Edits to a nanobody against chicken RecQ-mediated genome instability protein 2

The nanobody covers a surface of chicken RecQ-mediated genome instability protein 2 made up of a face of beta strands, the adjoining loops and a helix rich in glutamate. All structures and binding outcomes described here are computed, not measured.

Target sequence: MAGEAASPPLKVLAAQLRAAGRGAGGTWRLSRTETGRAPLCLRAVWMQGTVLQVERGGGGSARLRDGSGHFTVLGVEDVPRGRPCLSAGKYVMVMGMVRACSPEPVLRAIKMTDLSENPVHEEMWGLEVEELHRVIP

Starting nanobody: QVQLQESGGGLVQPGGSLRLSCAASGFTLSDYDMSWVRQAPGEGREWVSYIDREDGSAYYADSVKGRFTIARDNVKNTLYLLMDSLKSDDTAVYYCARRPAYSPYVSGRDRGKVWGQGTQVTVSS

A model of the two together, with the target as the first chain:
Amino acid sequence: MAGEAASPPLKVLAAQLRAAGRGAGGTWRLSRTETGRAPLCLRAVWMQGTVLQVERGGGGSARLRDGSGHFTVLGVEDVPRGRPCLSAGKYVMVMGMVRACSPEPVLRAIKMTDLSENPVHEEMWGLEVEELHRVIP
Amino acid sequence: QVQLQESGGGLVQPGGSLRLSCAASGFTLSDYDMSWVRQAPGEGREWVSYIDREDGSAYYADSVKGRFTIARDNVKNTLYLLMDSLKSDDTAVYYCARRPAYSPYVSGRDRGKVWGQGTQVTVSS
Repeated sequence: MAGEAASPPLKVLAAQLRAAGRGAGGTWRLSRTETGRAPLCLRAVWMQGTVLQVERGGGGSARLRDGSGHFTVLGVEDVPRGRPCLSAGKYVMVMGMVRACSPEPVLRAIKMTDLSENPVHEEMWGLEVEELHRVIP
Repeated sequence: QVQLQESGGGLVQPGGSLRLSCAASGFTLSDYDMSWVRQAPGEGREWVSYIDREDGSAYYADSVKGRFTIARDNVKNTLYLLMDSLKSDDTAVYYCARRPAYSPYVSGRDRGKVWGQGTQVTVSS
């Protein structure tokens, strides 16, 4: 049998990552025991948030905030369309690999998109995350 | 009802100061991140400042950093924007905004973003 196939990136909130536990093999997992469902594996994730602080150089980093908490994104200058997202006040979407979950989540960016032009994205994000988590078996 | 009511705007000279207030009703202000946003005539809305509900950390747009201070008074349930060294470019309608909140502990609470009606700030010589 081939090894475990990579899961699609999960939509998550910062508070969910911050609460993640360590699973076997050093992976992070999001528990769903209250609904009797298997935990979700947190490797690649989609997140959205407002850029609050930026640090240029060294691949660039930004501290972001969604409606649930803060998270940090590393390597922003190394991905397509990352440099325009390094500005305080921008609302952005990030796909990244989870590097740490507590005390504050840290992602390594793979993909970034500036969503600032349409305020509907921020308004809908919590609902999008909730909907995804509800439909995953 | 959830409401935000801004006040404290007015006409000032360049270099002057103002304090804007945003009275919150229908919710506890310290349960949410809050922000100030402004809209100049003919322009889109511009993010100005942000205050974190957990630790009170404040963040500012580059255009106002060092001149504006966001603060909150949890007893009065009121958010403030202290504006110093005002410039003509600061002329705008200023809105306070309650940011969306998503928490495993905020079940059944209103999660939505809420805006005030705005208060006009005019900086004119």

Numbering is sequential along each chain and follows no antibody scheme. Each trial edits the baseline, meaning the best nanobody so far, and edits are carried forward only where stated.

With Asp33Trp in CDR1 and Glu54Tyr in CDR2, the binder is predicted to underperform the baseline by a wide margin. Binder Asp33 forms a salt bridge with target Arg65, while binder Glu54 only grazes target Arg18. The variant cannot be placed reliably on the target. Trading an arginine's acidic partner for a bulky ring is a plausible cause, but the two edits cannot be separated.

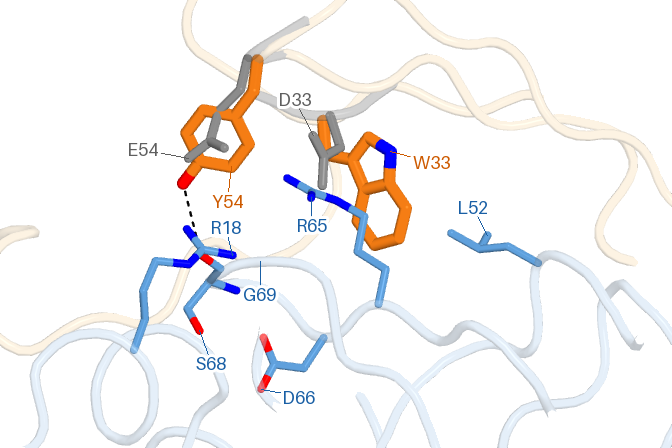
Asp33Trp and Glu54Tyr near target Arg18 and Arg65, with old side chains gray, new ones orange and target residues blue. Here and below, any dashes link polar atoms that lie close in one sampled model; the discussion ignores those that don't recur across predictions.

Against the baseline, Pro104Thr in CDR3 gives stronger predicted binding. The proline hardly reaches target Ala15, whereas threonine rests against it and adds a backbone hydrogen bond with target Gln16. Removing the proline ring may let the loop settle closer. The edit is carried forward.

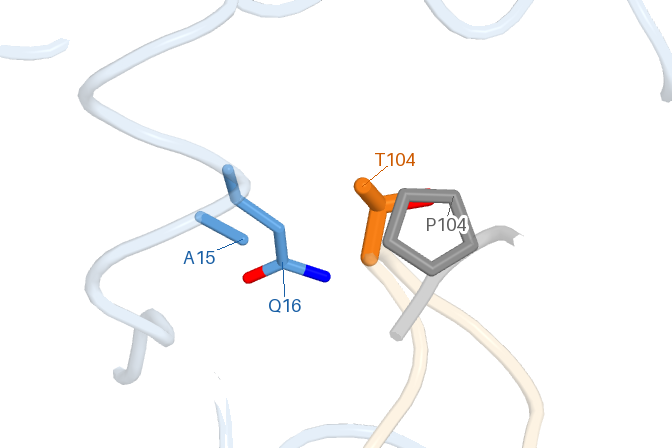
Pro104Thr beside target Ala15 and Gln16.

Swapped into the baseline, Asp52Tyr in CDR2 impairs modelled binding. The aspartate pairs with target Arg65 and hydrogen-bonds to target His70. Tyrosine keeps a bond to His70 and lies against both residues and target Leu52, but binder Asp33, Tyr50 and Tyr59 all lose contacts, suggesting that the large ring crowds its neighbors.

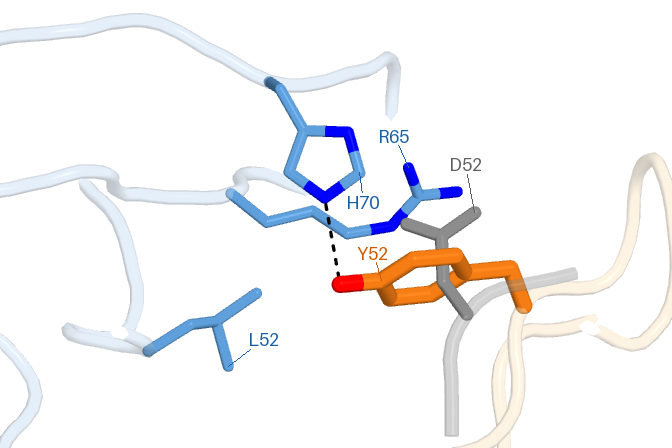
Asp52Tyr with target Leu52, Arg65 and His70.

The computed affinity of the CDR2 variant Tyr59Phe decreases. Phenylalanine still covers target Leu52 and Gln53, but lacks the hydroxyl that hydrogen-bonds to target Arg63. That polar contact therefore seems to contribute beyond what the ring provides.

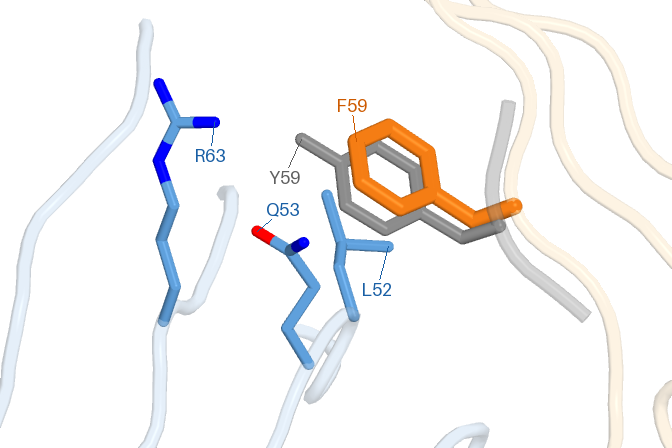
Tyr59Phe with target Leu52, Gln53 and Arg63.

Relative to the baseline, Lys113Asn in CDR3 makes the predicted interaction much stronger. A salt bridge to target Glu122 becomes a hydrogen bond, and binder Arg111 gains a bond to the backbone of target Glu123. These modest changes do not readily explain so large a gain. Asn113 joins Thr104 in the baseline.

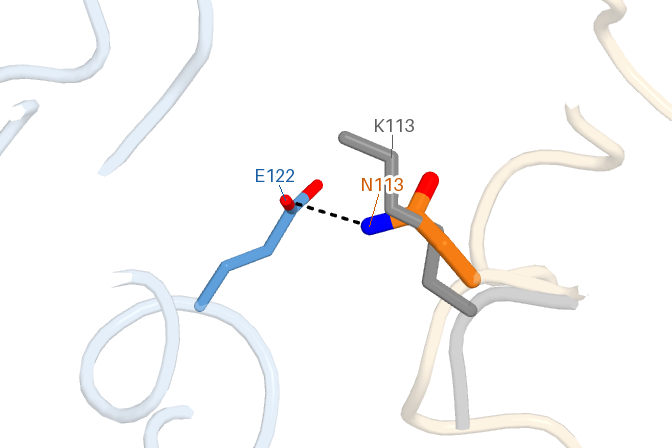
Lys113Asn beside target Glu122.

In this model, Tyr102Gly in CDR3 leaves the nanobody far worse at binding. The tyrosine nestles against target Leu13, Gly67 and Ser68, whereas glycine retains only the backbone hydrogen bond with Gly67. The binder shifts, and its Pro100 and Thr104 lose their packing, so the side chain probably helps to anchor the loop.

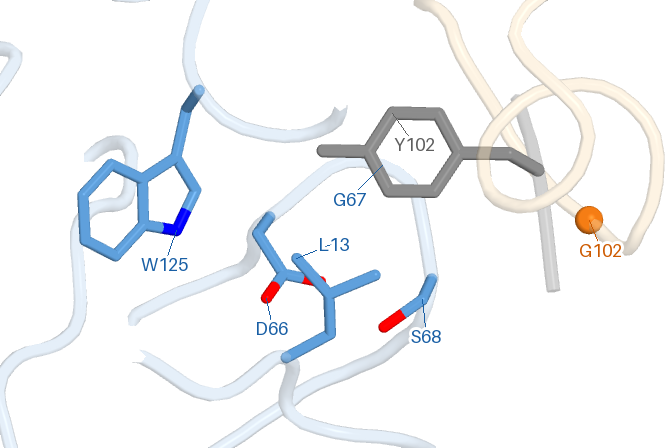
Tyr102Gly among target Leu13, Gly67, Ser68 and Trp125.

With Arg53Tyr in CDR2, the binder probably underperforms the baseline in the prediction. The arginine sits near the like charge of target Arg65, but also hydrogen-bonds to the backbone of target Gly67. Tyrosine merely brushes Arg65, and losing the bond may outweigh any relief from repulsion.

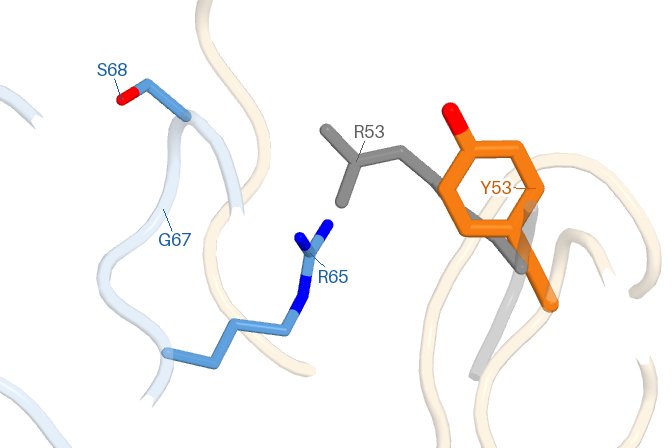
Arg53Tyr near target Arg65, Gly67 and Ser68.

Against the baseline, Arg99Leu in CDR3 gives far weaker predicted binding. The arginine hydrogen-bonds to target Thr50 and forms a salt bridge with target Glu122, linking strand and helix. Leucine can do neither, which may explain why no dependable bound structure emerges.

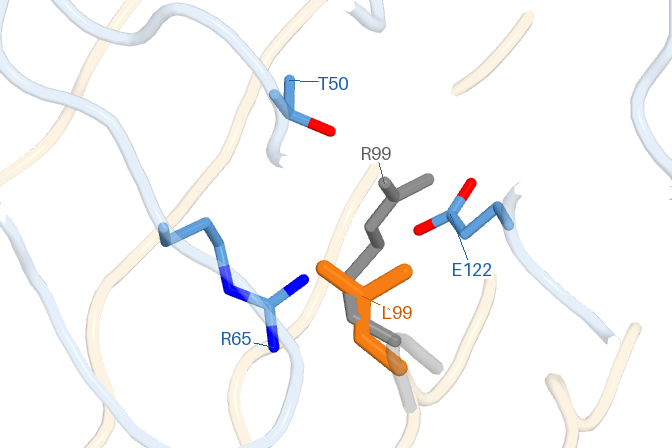
Arg99Leu with target Thr50, Arg65 and Glu122.

Introduced together into the baseline, Tyr102Gly and Ser107Gly in CDR3 impair computed binding. Binder position 102 gives up its packing and is left with a backbone hydrogen bond to target Ser68, while position 107 loses its backbone bond to target Glu130. The decline agrees with that of Tyr102Gly alone, leaving the role of Ser107Gly unclear.

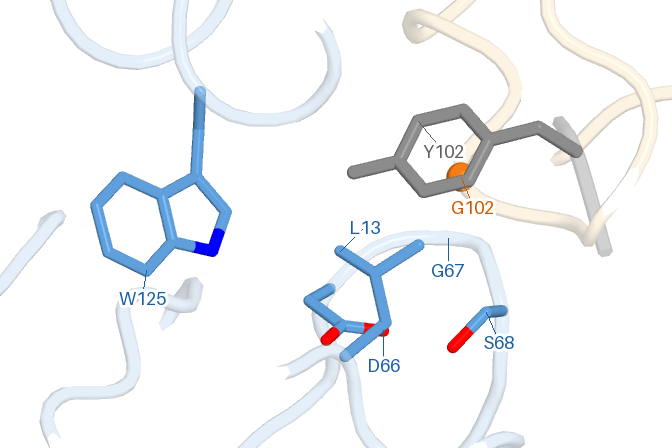
Tyr102Gly with target Leu13, Asp66, Gly67 and Ser68.

The Tyr102Leu variant's predicted affinity is about level with the baseline. Leucine still contacts target Leu13 and Gly67, keeps the backbone bond to the latter, and touches target Gly126 in place of Ser68. A sizeable hydrophobic side chain apparently suffices without being aromatic. The baseline keeps tyrosine.

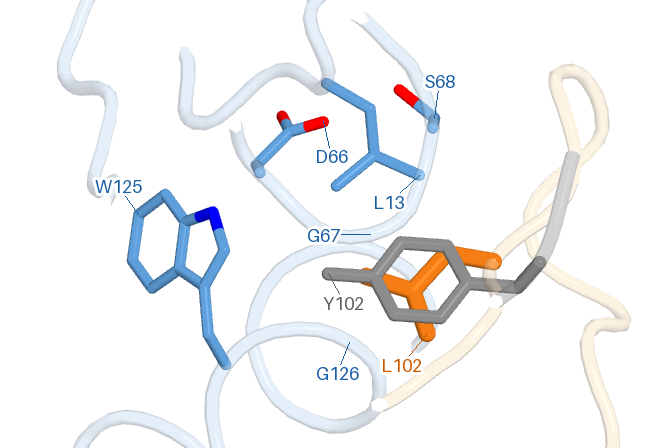
Tyr102Leu among target Leu13, Gly67, Ser68 and Gly126.

Relative to the baseline, Ser103Asn and Asn113Lys in CDR3 make the modelled interaction much weaker. Either residue at binder position 103 only skims target Leu13 and Ser68. Lysine restores the salt bridge to target Glu122, and binder Arg111 loses its bond to target Glu123. Undoing the earlier gain at 113 could account for the drop, though Ser103Asn may contribute.

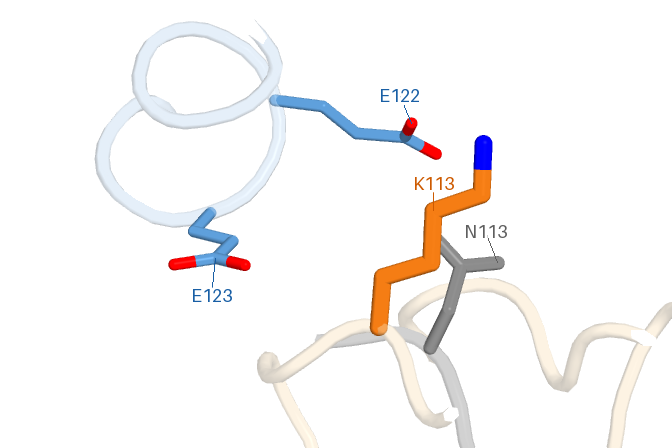
Asn113Lys beside target Glu122 and Glu123.

In this model, Asp52Ile and Asn113Lys together leave the nanobody better at binding. The aspartate, which in this baseline only hydrogen-bonds to target His70, gives way to an isoleucine lying against target Arg65 and His70. Lysine again pairs with target Glu122. The binder shifts, bringing its Tyr50 onto target Thr50 and letting its Tyr102 hydrogen-bond to the helix backbone. Both edits are carried forward. Only Ile52 distinguishes this design from the earlier Pro104Thr baseline, which points to a benefit from compact hydrophobic packing on the arginine and histidine side chains.

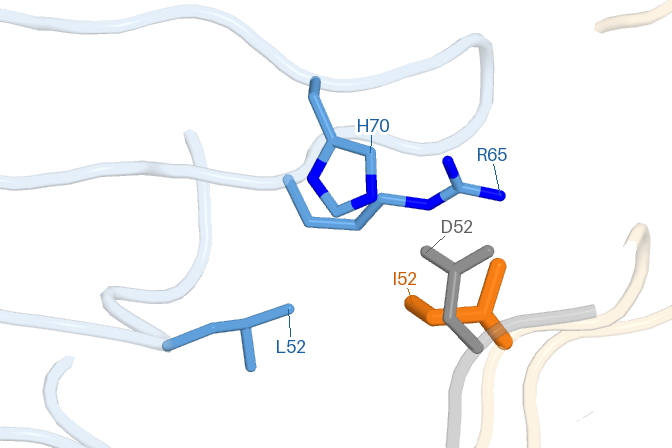
Asp52Ile with target Leu52, Arg65 and His70.

With Ala101Pro in CDR3, the binder is expected to underperform the baseline. Alanine makes glancing contact with target Gly67, and proline makes no lasting contact. The neighboring binder Tyr102 loses its packing on target Leu13 and its bonds to the backbones of target Gly67 and Glu122, suggesting that proline distorts the loop.

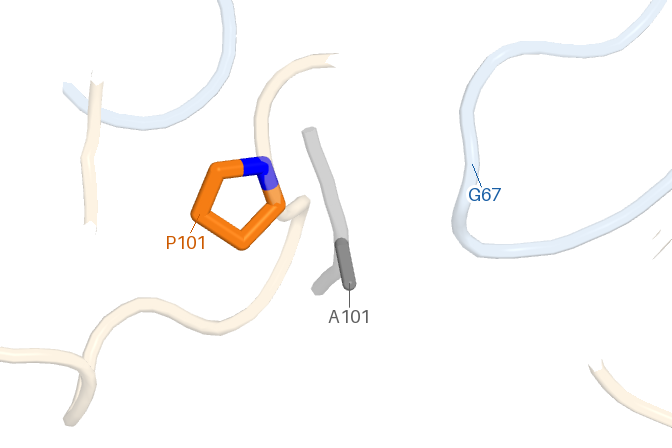
Ala101Pro beside target Gly67.

Against the baseline, Tyr102Thr gives weaker predicted binding. Tyrosine spans from the target's Gly67 loop to the helix backbone at Glu122 and Gly126. Threonine still touches target Leu13 and bonds to the backbones of target Asp66 and Ser68, but seems too short to fill the space.

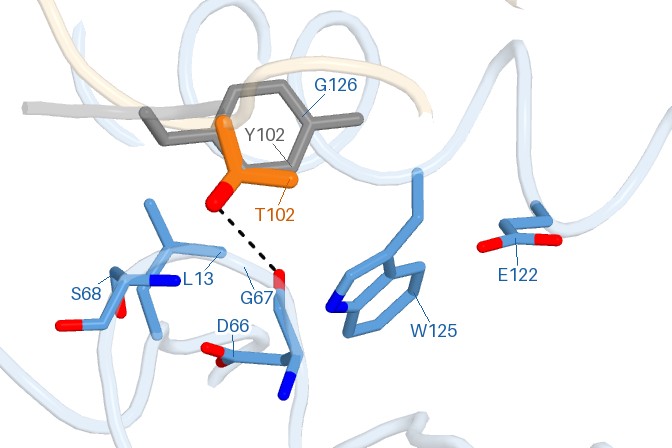
Tyr102Thr among target Leu13, Asp66, Ser68, Glu122 and Gly126.

Swapped into the baseline, Tyr102Gln impairs modelled binding. Glutamine preserves much of the tyrosine's contact pattern, but loses the packing on target Gly126 and the bond to the backbone of target Glu122. Since leucine is tolerated in an earlier baseline without that bond, reduced hydrophobic bulk is the likelier cause.

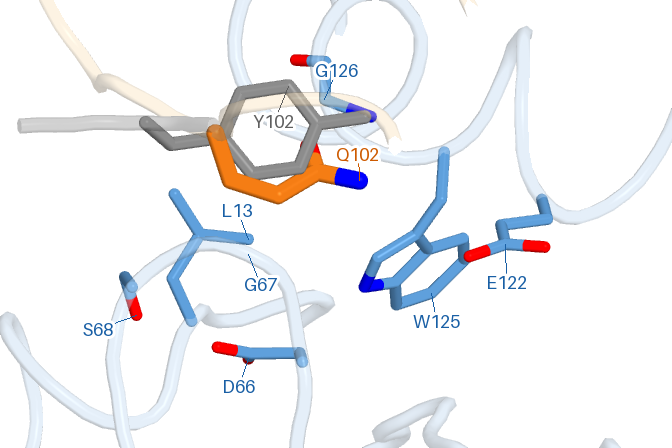
Tyr102Gln among target Leu13, Gly67, Ser68, Glu122 and Gly126.

The Tyr59Ser variant's computed affinity decreases sharply. Serine still touches target Leu52 but no longer reaches target Gln53 or Arg63, and binder Tyr50 and Ile52 also lose some packing. Taken with the milder decline for phenylalanine, this suggests that both ring and hydroxyl matter.

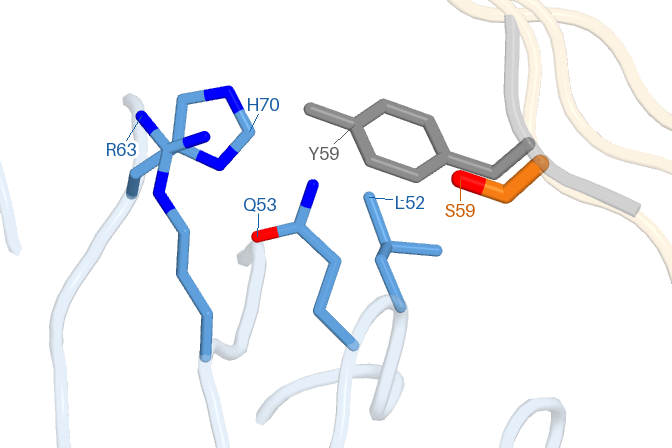
Tyr59Ser with target Leu52, Gln53, Arg63 and His70.

Relative to the baseline, Arg99His makes the predicted interaction neither clearly stronger nor weaker. Histidine loses the bond to target Thr50 and replaces the salt bridge to target Glu122 with a hydrogen bond. Given the result with leucine, a polar partner for this glutamate seems more important than a full charge. The baseline keeps arginine.

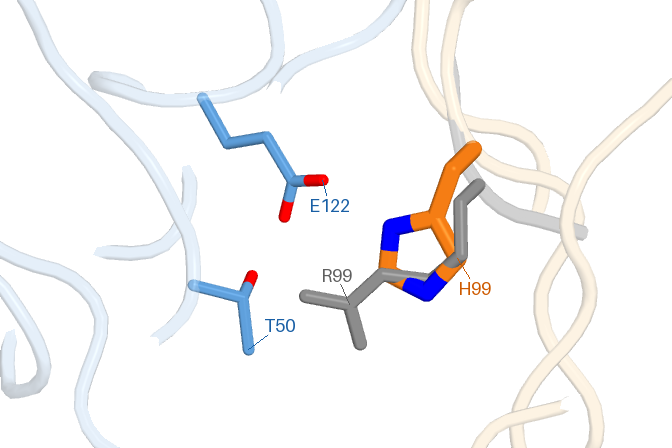
Arg99His with target Thr50 and Glu122.

In this model, Tyr50Gln and Ile52Tyr in CDR2 leave the nanobody far worse at binding. Binder Tyr50 lies across target Thr50, Leu52 and Arg65, a patch that glutamine scarcely reaches. Tyrosine at binder position 52 contacts target Arg65 and His70, as isoleucine does. Lost packing at 50 and excess bulk at 52 may both contribute, in unknown shares.

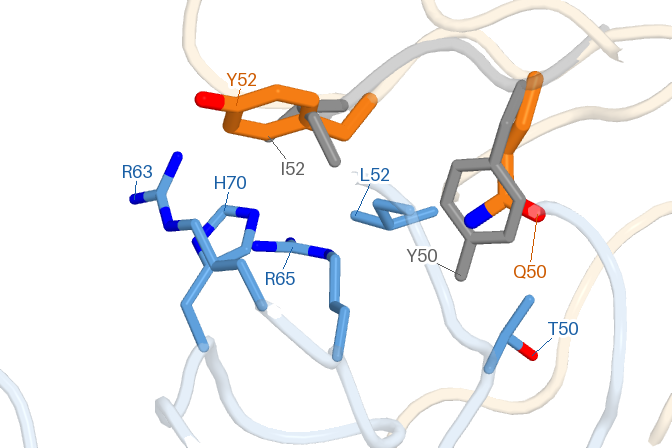
Tyr50Gln and Ile52Tyr with target Thr50, Leu52, Arg65 and His70.

The best design overall carries Asp52Ile and Pro104Thr, with position 113 back at its original lysine. It is predicted to bind far better than the starting nanobody, and its interface is modelled with confidence.

Final nanobody: QVQLQESGGGLVQPGGSLRLSCAASGFTLSDYDMSWVRQAPGEGREWVSYIIREDGSAYYADSVKGRFTIARDNVKNTLYLLMDSLKSDDTAVYYCARRPAYSTYVSGRDRGKVWGQGTQVTVSS

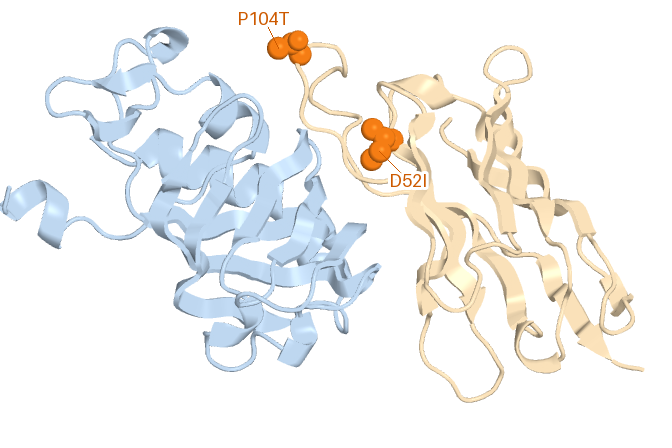
The final complex, with the target pale blue, the binder pale orange, and binder Ile52 and Thr104 as orange spheres.

On the target's strand face, the predictions favor close packing from CDR2: tyrosine at binder position 59, a compact hydrophobic residue such as isoleucine at 52, and probably tyrosine at 50. Binder Asp33 and Glu54 pair with target Arg65, although they are tested only together, and binder Arg53 is probably worth keeping for its bond to the target backbone.

Toward the target's loops and acidic helix, the predictions favor a large hydrophobic side chain, tyrosine or leucine, at binder position 102, arginine or histidine at 99 to engage target Glu122, and threonine over proline at 104. Asparagine is preferred at 113 alongside binder Asp52, but is untested with Ile52. Binder Trp47, against target Ala88 and Gly89, and binder Arg111, paired with target Glu130, complete the interface but are never varied. The predictions argue against small or polar replacements at 102, proline at 101, leucine at 99, tyrosine at 52, and any trimming of the tyrosine at 59.